Q: The site on this target, a YtzH-like protein from Anaerobacillus, mixes oily side chains with charged and polar ones across helices and loops. How does a binder cover the oily parts without stranding polar groups away from water? The starting design is a 70-residue minibinder.

Target: MNYQDQLTLLSDILKNQHAQNHGTEDEFNQIHRLAESLQAKGELDDQMRQTLASIADYCANRNCTENSGQISQWIQSIEEISVPYPHE

Starting binder: MSEELELIKKIFKFLIELAKDFGNDELAESFEEILKKSETAEQYRLEAEKAAKEHGFSVLVKTIFKKAER

In silico complex, binder last:
């Protein structure tokens, strides 16, 4: 399975949490599973691996809504990789 | 009728691979059984969501179906 597809899925779930200012236990579990799976693949650069580790920490130990700005930054970072630029 | 079925087959291939990546071969087998048994798009969606709930995959399944419909 393409890691970009998993990144897009992770981004979509985070967007849903961000828009609702709320996360369910199921959402946190699935975000955590995706973050762990992506880190295990070893195809990502160090910046993205750090972002995934931060997302996993968010799922493991944090309340769902206190870092809305961080969630937005994580979404942006993921989308920059999952939608490649430039065109040639 | 066949466009919707082709899309659903793509979705199920993605779901099967995802379940295997998470080490949940039981869920992957459930998705394979649903793909063989079901005849309508509604049956496929309903059965996929049932299996997902039993294994804690509901959010992933919903998100994947939403993505595929874009």
């Amino acid at each position: 399975m393409n890691y970009q597809d998993q990144l897009t899925l992770l981004s979509d779930i985070l967007k849903n949490q961000h828009a609702q200012n709320h996360g369910t236990e199921d959402e946190f579990n699935q975000i955590h599973r995706l973050a762990e799976s992506l880190q295990a693949k070893g195809e990502l650069d160090d910046q993205m691996r750090q972002t995934l580790a931060s997302i996993a920490d968010y799922c493991a130990n944090r309340n769902c809504t206190e870092n809305s700005g961080q969630i937005s930054q994580w979404i942006q970072s993921i989308e920059e990789i999952s939608v490649p630029y430039p065109h040639e | 009728m066949s466009e919707e079925l082709e899309l659903i087959k793509k979705i199920f291939k993605f779901l099967i691979e995802l379940a295997k990546d998470f080490g949940n071969d039981e869920l992957a087998e459930s998705f394979e059984e649903i793909l063989k048994k079901s005849e309508t798009a509604e049956q496929y969606r309903l059965e996929a969501e049932k299996a997902a709930k039993e294994h804690g995959f509901s959010v992933l399944v919903k998100t994947i179906f939403k993505k595929a419909e874009r």

A: Mutants can be compared with the baseline, meaning the best design so far. Every structure and binding effect here is computed, and none is measured.

Q: How is binding affected by F14I with E17N, both in the binder's first helix?

A: Phe14 rests against the target's Met1 and Asp5, while Glu17 only grazes Met1. Predicted binding isn't really affected, so the baseline stays. Both new residues just brush Met1. Elsewhere, binder Lys67 gains a salt bridge and binder Asp21 loses one, so the changes may balance out.

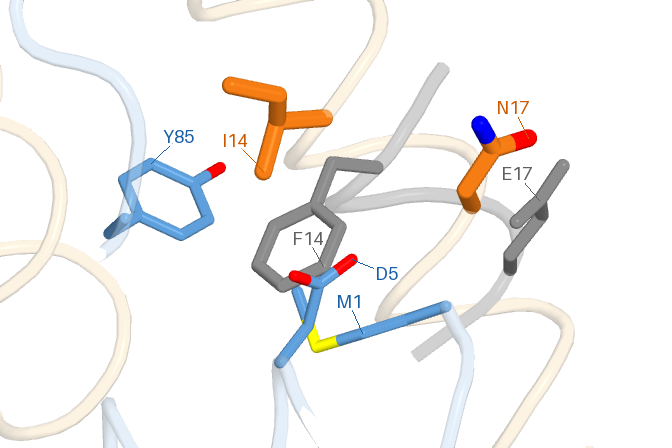
F14I and E17N near target Met1, Asp5 and Tyr85, with old side chains gray, new ones orange and target residues blue. Dashes in these pictures mark polar contacts in a single prediction; only those that persist from model to model count as bonds in the text.

Q: Do F57M and K67R, in helix 4, make the binder less effective?

A: Phe57 skims the target's Gln30 and Arg33, and Lys67 lies against its Thr8. No, the mutant is predicted to be far more effective and becomes the baseline. Met57 remains marginal, but Arg67 adds contact with target Tyr85 and a salt bridge to target Asp12. Arginine's broad, charged tip plausibly suits this pairing of ring and acid, though the two substitutions aren't separated.

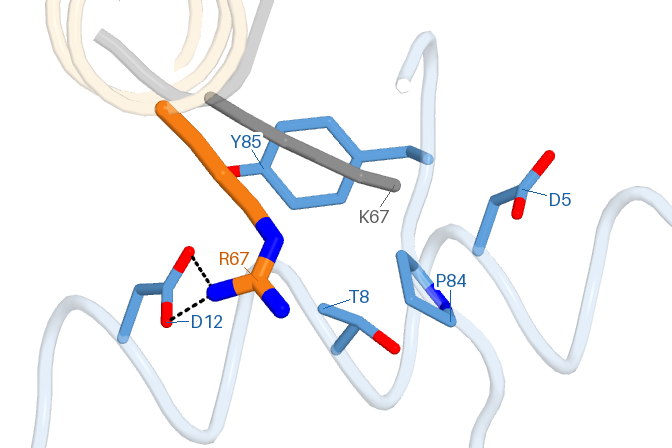
K67R beside target Thr8, Asp12 and Tyr85.

Q: Is the K10R and I64M mutant worse at binding than that baseline?

A: Lys10, in helix 1, hardly reaches target Pro86, while Ile64, in helix 4, sits against target Leu9 and Tyr85. Yes, it is predicted to be worse and is dropped. Arg10 finds no lasting partner, and both Met64 and binder Phe14 lose Tyr85. Flexible methionine may support that patch less well than isoleucine.

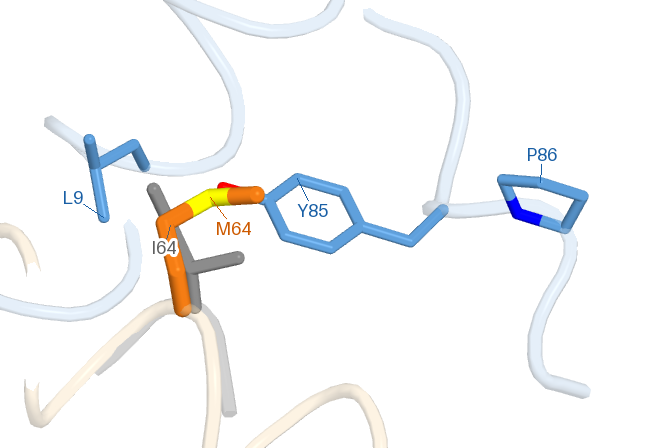
I64M with target Leu9, Tyr85 and Pro86.

Q: What about A68T: good idea or bad idea for binding?

A: Ala68, near the end of helix 4, lightly touches target Pro86. Bad idea: predicted binding drops sharply, so alanine stays. Thr68 has no stable contact, and binder Phe14 and Ile64 both lose target Tyr85. Threonine branches right next to the backbone, which may disturb the helix or its seating against the target's loop.

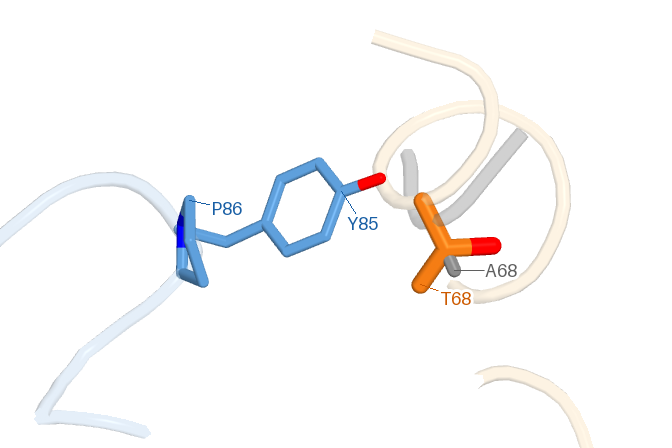
A68T near target Tyr85 and Pro86.

Q: Should I11T with F22Y, both in helix 1, be avoided?

A: Ile11 grazes target Pro86, and Phe22 nestles against target Arg33, Leu34 and Ser37. Yes, computed binding drops, and neither is kept. Thr11 remains peripheral. Tyr22 hydrogen-bonds to target Gln30 but leaves Leu34 and Ser37, suggesting that the hydroxyl displaces the ring, although Thr11 could share the blame.

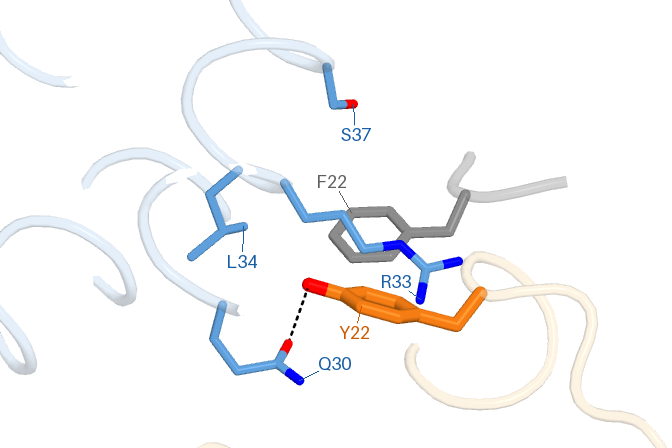
F22Y among target Gln30, Arg33, Leu34 and Ser37.

Q: What do F14Y and S58I do to binding?

A: Phe14 now touches target Asp5, Gln6, Leu9 and Tyr85, while Ser58, in helix 4, just reaches target Gln30. Very little changes in predicted binding, and the baseline stands. Tyr14 trades those partners for target Met1, and the Ile58 backbone hydrogen-bonds to Gln30. Binder Glu17 and Ile64 also pick up Met1, perhaps offsetting the losses.

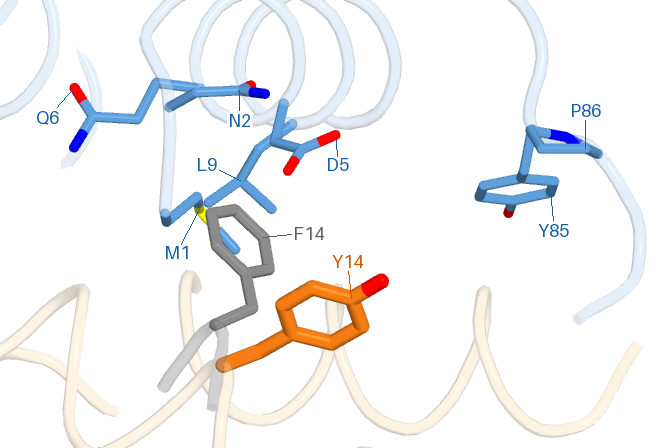
F14Y with target Met1, Asp5, Gln6, Leu9 and Tyr85.

Q: Does F14L with N24E leave the binder less effective?

A: Phe14 has those same partners, and Asn24, in a loop, has no regular one. No, the pair is expected to be more effective, and both carry forward. Leu14 meets target Met1, Tyr85 and Pro86, while Glu24 forms a salt bridge with target Arg33. Either a better nonpolar fit or the charge pairing could explain the gain.

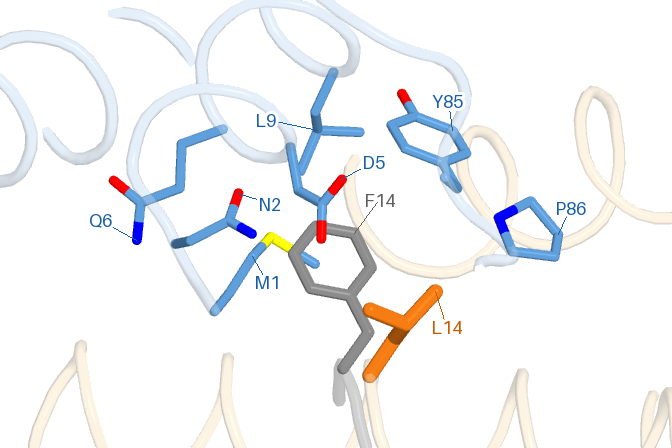
F14L near target Met1, Tyr85 and Pro86.

Q: Is the mutant with L18K and I64L a worse binder than the baseline?

A: Leu18, in helix 1, and Ile64 both touch target Met1 and Leu9, and Ile64 also reaches target Tyr85. Yes, it is predicted to be far worse and is discarded. The binder can't be placed reliably, so there are no new contacts to read. Putting a charge among oily groups is one likely cost.

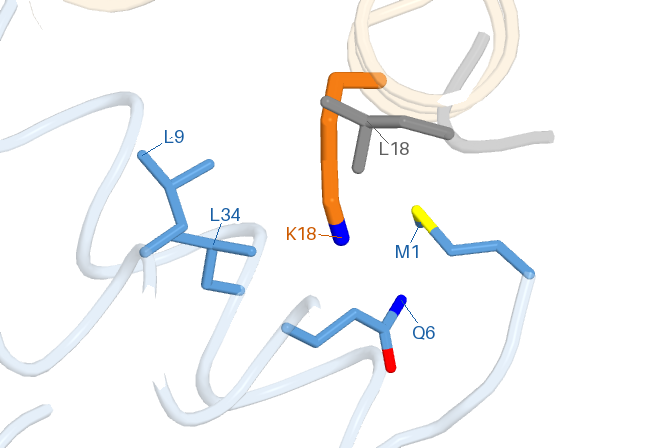
L18K with target Met1, Gln6, Leu9 and Leu34.

Q: L35K plus R67K: a good move or a bad one?

A: Leu35, in helix 2, has no consistent target contact. Arg67 lies along target Thr8 and Tyr85 and pairs with Asp12, though the target's like-charged Lys15 is close. A bad one: modelled binding falls, and the baseline holds. Lys67 keeps the salt bridge but loses Tyr85, hinting that charge is only part of arginine's value. Lys35 finds no target partner but might unsettle the binder's fold.

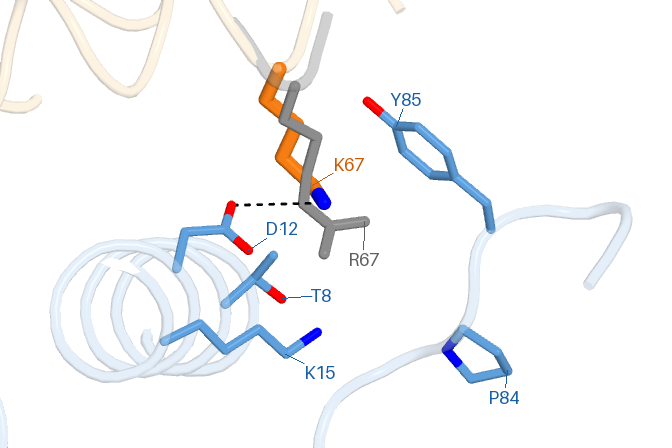
R67K beside target Thr8, Asp12, Lys15 and Tyr85.

Q: Should I64L on its own be avoided?

A: Ile64 spans target Met1, Leu9 and Tyr85. Yes, predicted binding falls steeply, so isoleucine remains. Leu64 retains only Leu9, and binder Leu18 loses its contact with that residue. Leucine and isoleucine are isomers of similar oiliness, so shape appears to be what matters here.

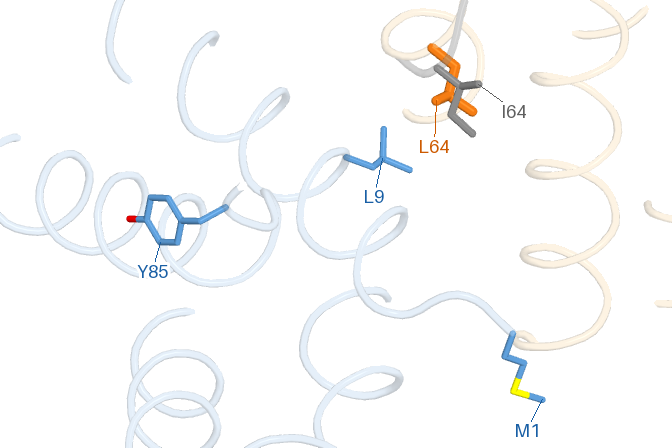
I64L among target Met1, Leu9 and Tyr85.

Q: How does binding respond to D21E and S58Q?

A: Asp21, in helix 1, hydrogen-bonds to the target's Gln6 and Met1 backbone and pairs with its Lys41. Ser58 skims target Gln30. Computed binding hardly responds, and neither is adopted. Gln58 hydrogen-bonds to target Asp26 and Gln30, but Glu21 loses the Met1 bond and binder Glu17 and Leu18 lose packing. The gains and losses may cancel.

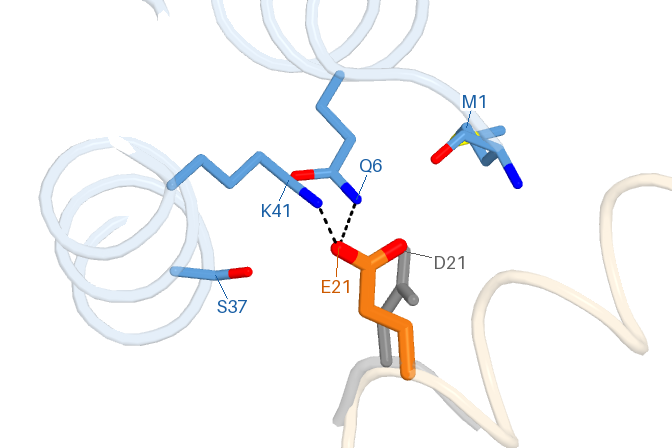
D21E near target Met1, Gln6 and Lys41.

Q: Does L60Y render the binder less effective?

A: Leu60, in helix 4, touches target Leu9 and Gln30, and its backbone hydrogen-bonds to the latter. No, the prediction is more effective binding, making this the baseline. Tyr60 keeps those contacts, extends to target Ile13 and Leu34, and hydrogen-bonds to the Gln30 backbone. The ring probably fills space between the target's helices while giving its hydroxyl a partner.

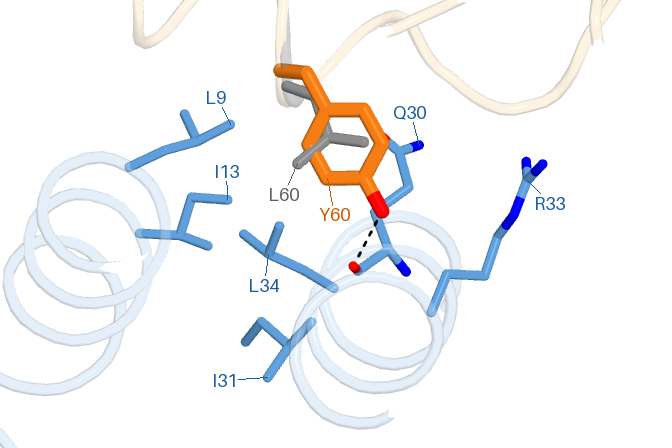
L60Y among target Leu9, Ile13, Gln30 and Leu34.

Q: Does L18K alone bind worse than the baseline?

A: Leu18 now leans only on target Met1. Yes, predicted binding is far worse, and leucine is retained. No trustworthy bound arrangement emerges. Despite leucine's modest contact, the position may be too sheltered for a charge, which is costly to strip of water.

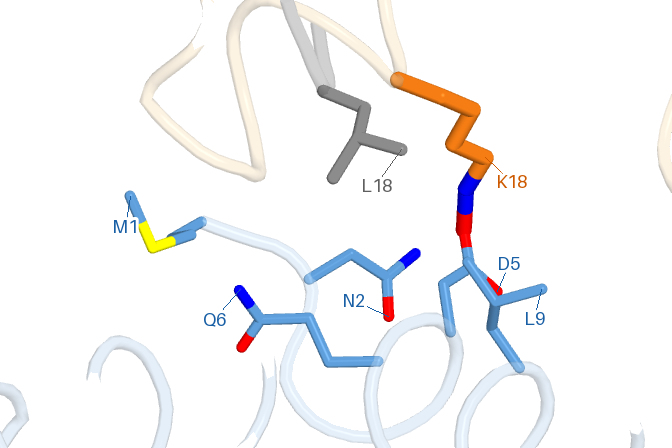
L18K near target Met1, Gln6 and Leu9.

Q: And E6R with A68M, good or bad for binding?

A: Neither Glu6, in helix 1, nor Ala68 steadily touches the target in this baseline. Good: predicted affinity rises, and both are kept. Met68 reaches target Tyr85, while Arg6 still has no partner. Unlike threonine, methionine is long, unbranched and comfortable in a helix, which may explain the gain, but the charge reversal at position 6 could also contribute.

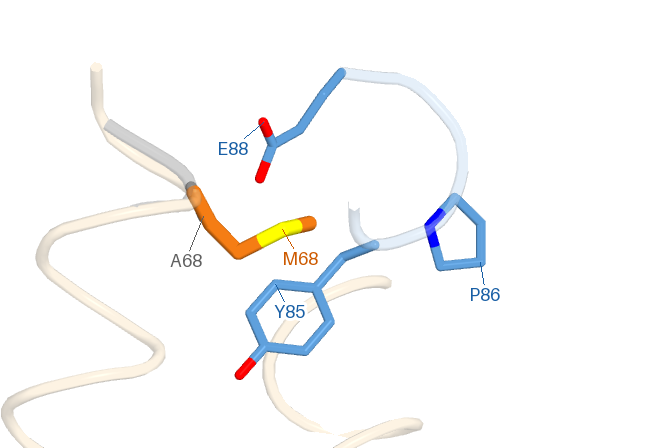
A68M beside target Tyr85, Pro86 and Glu88.

Q: Is Y60W one to avoid?

A: Tyr60 fits among target Leu9, Ile13, Gln30 and Leu34. Yes, modelled binding declines, so tyrosine stays. Trp60 preserves the hydrogen bonds to Gln30 but swaps Ile13 for target Arg33, and binder Asp21 and Phe22 lose hydrogen bonds. The larger ring may nudge helix 1 out of place.

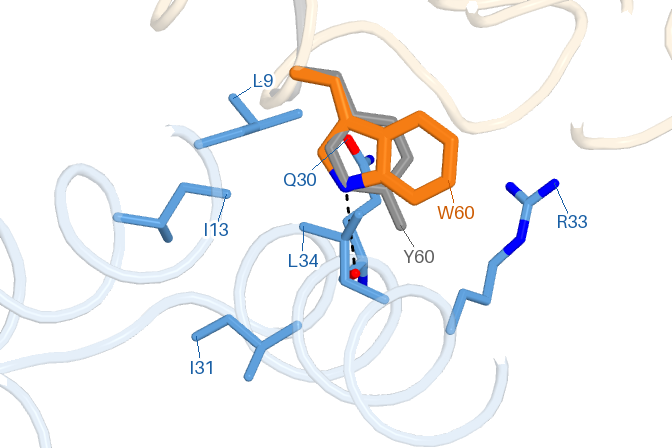
Y60W with target Leu9, Ile13, Gln30, Arg33 and Leu34.

Q: How is binding affected by E17D together with K53P?

A: Glu17 rests on target Met1, and Lys53, in helix 3, brushes target Asp26. Very negatively, according to the prediction, so both are dropped. Asp17 still touches Met1 and Pro53 has no stable partner, while binder Leu14 and Phe22 lose some contacts. Proline lacks the backbone hydrogen that a helix needs, so a distorted fold is plausible, though its effect isn't isolated.

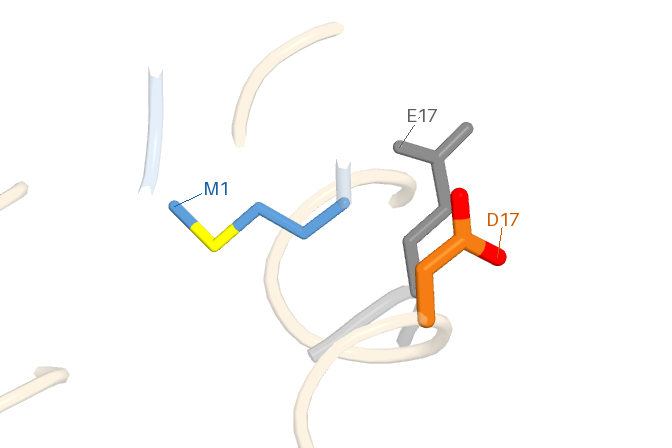
E17D next to target Met1.

Q: Do D21Y and Y60N weaken the binder?

A: Asp21 hydrogen-bonds to target Met1 and Gln6, and Tyr60 bonds to target Gln30 amid Leu9, Ile13 and Leu34. Yes, expected binding is far weaker, and the baseline is unchanged. The mutant has no dependable placement. Small, polar asparagine probably leaves the oily patch unfilled, and bulky Tyr21 may disrupt the hydrogen bonds that aspartate makes.

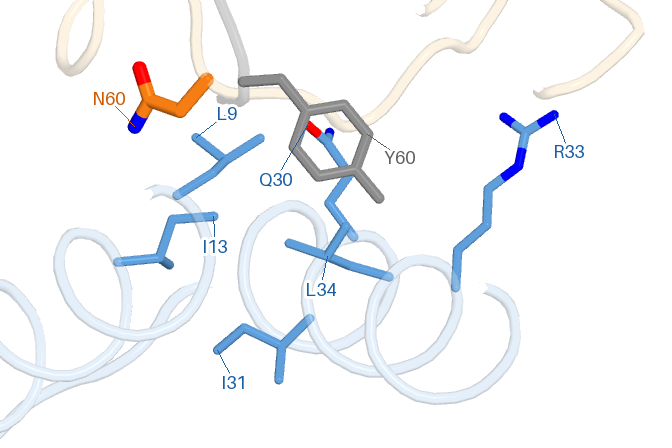
Y60N, laid onto the earlier design's pose, with target Leu9, Ile13, Gln30 and Leu34.

Q: Is the S58A and T63R mutant worse than the baseline?

A: The Ser58 backbone hydrogen-bonds to target Gln30, and Thr63, in helix 4, sits against target Leu9, Asp12 and Ile13. Yes, it is predicted to be much worse and is set aside. Ala58 loses that bond. Arg63 gains a salt bridge to Asp12 and touches target Asn16 but abandons Leu9 and Ile13. The new charge pair apparently can't make up for these losses.

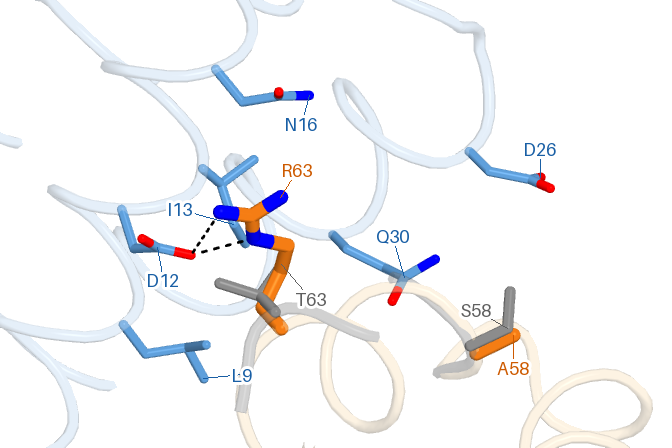
T63R and S58A with target Leu9, Asp12, Ile13, Asn16 and Gln30.

Q: F22Y by itself: good idea or bad?

A: Phe22 contacts target Arg33, Leu34 and Ser37, and its backbone hydrogen-bonds to Arg33. Bad idea: predicted binding drops, and phenylalanine stays. Tyr22 holds on to Arg33 only, and binder Asp21 loses its bond to target Gln6. The same losses appear alongside I11T, suggesting that the added hydroxyl fits poorly here.

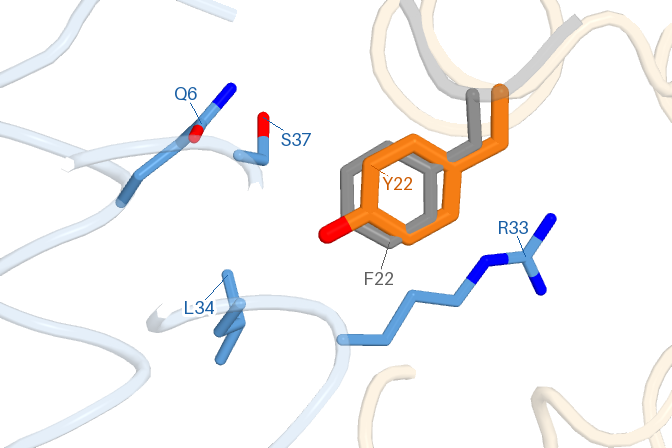
F22Y near target Gln6, Arg33, Leu34 and Ser37.

Q: Which design comes out best overall?

A: The one carrying E6R, F14L, N24E, F57M, L60Y, K67R and A68M. It is predicted to bind far better than the start, with a confidently modelled interface.

Final binder: MSEELRLIKKIFKLLIELAKDFGEDELAESFEEILKKSETAEQYRLEAEKAAKEHGMSVYVKTIFKRMER

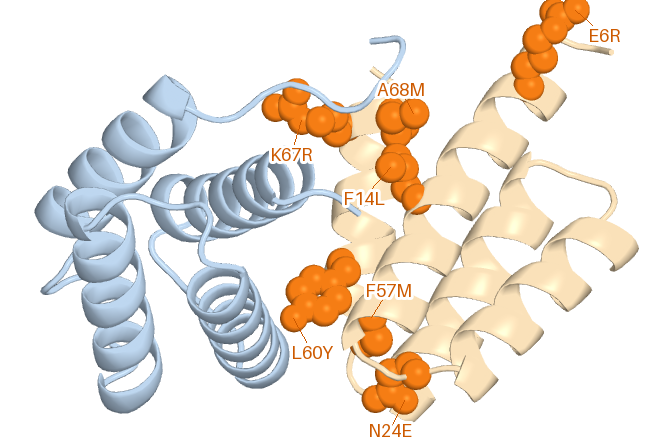
The whole final complex, with the target pale blue, the binder pale orange and side chains that differ from the start as orange spheres.

Q: So what does this target want from a binder?

A: The predictions favor closely fitted, mostly nonpolar side chains on binder helices 1 and 4. Leu14, Leu18 and Ile64 gather around target Met1, with Ile64 also spanning target Leu9 and Tyr85, and Met68 joining it on that ring. Tyr60 and Phe22 supply aromatic rings around target Leu34, while compact Val59 and Thr63 cover target Ile13.

Around these, the favored design has matched polar partners: binder Asp21 for target Gln6 and the Met1 backbone, binder Glu24 for target Arg33, and binder Arg67 for target Asp12. Support for those three, and for Leu14, Thr63 and Met68, comes only from paired substitutions, and Val59 is never varied.

On the binder, the predictions most clearly disfavor lysine at 18, leucine at 64 and threonine at 68, followed by tyrosine at 22 and tryptophan at 60. Less certainly, they argue against proline in helix 3 and against trading snug packing at 63 for a salt bridge.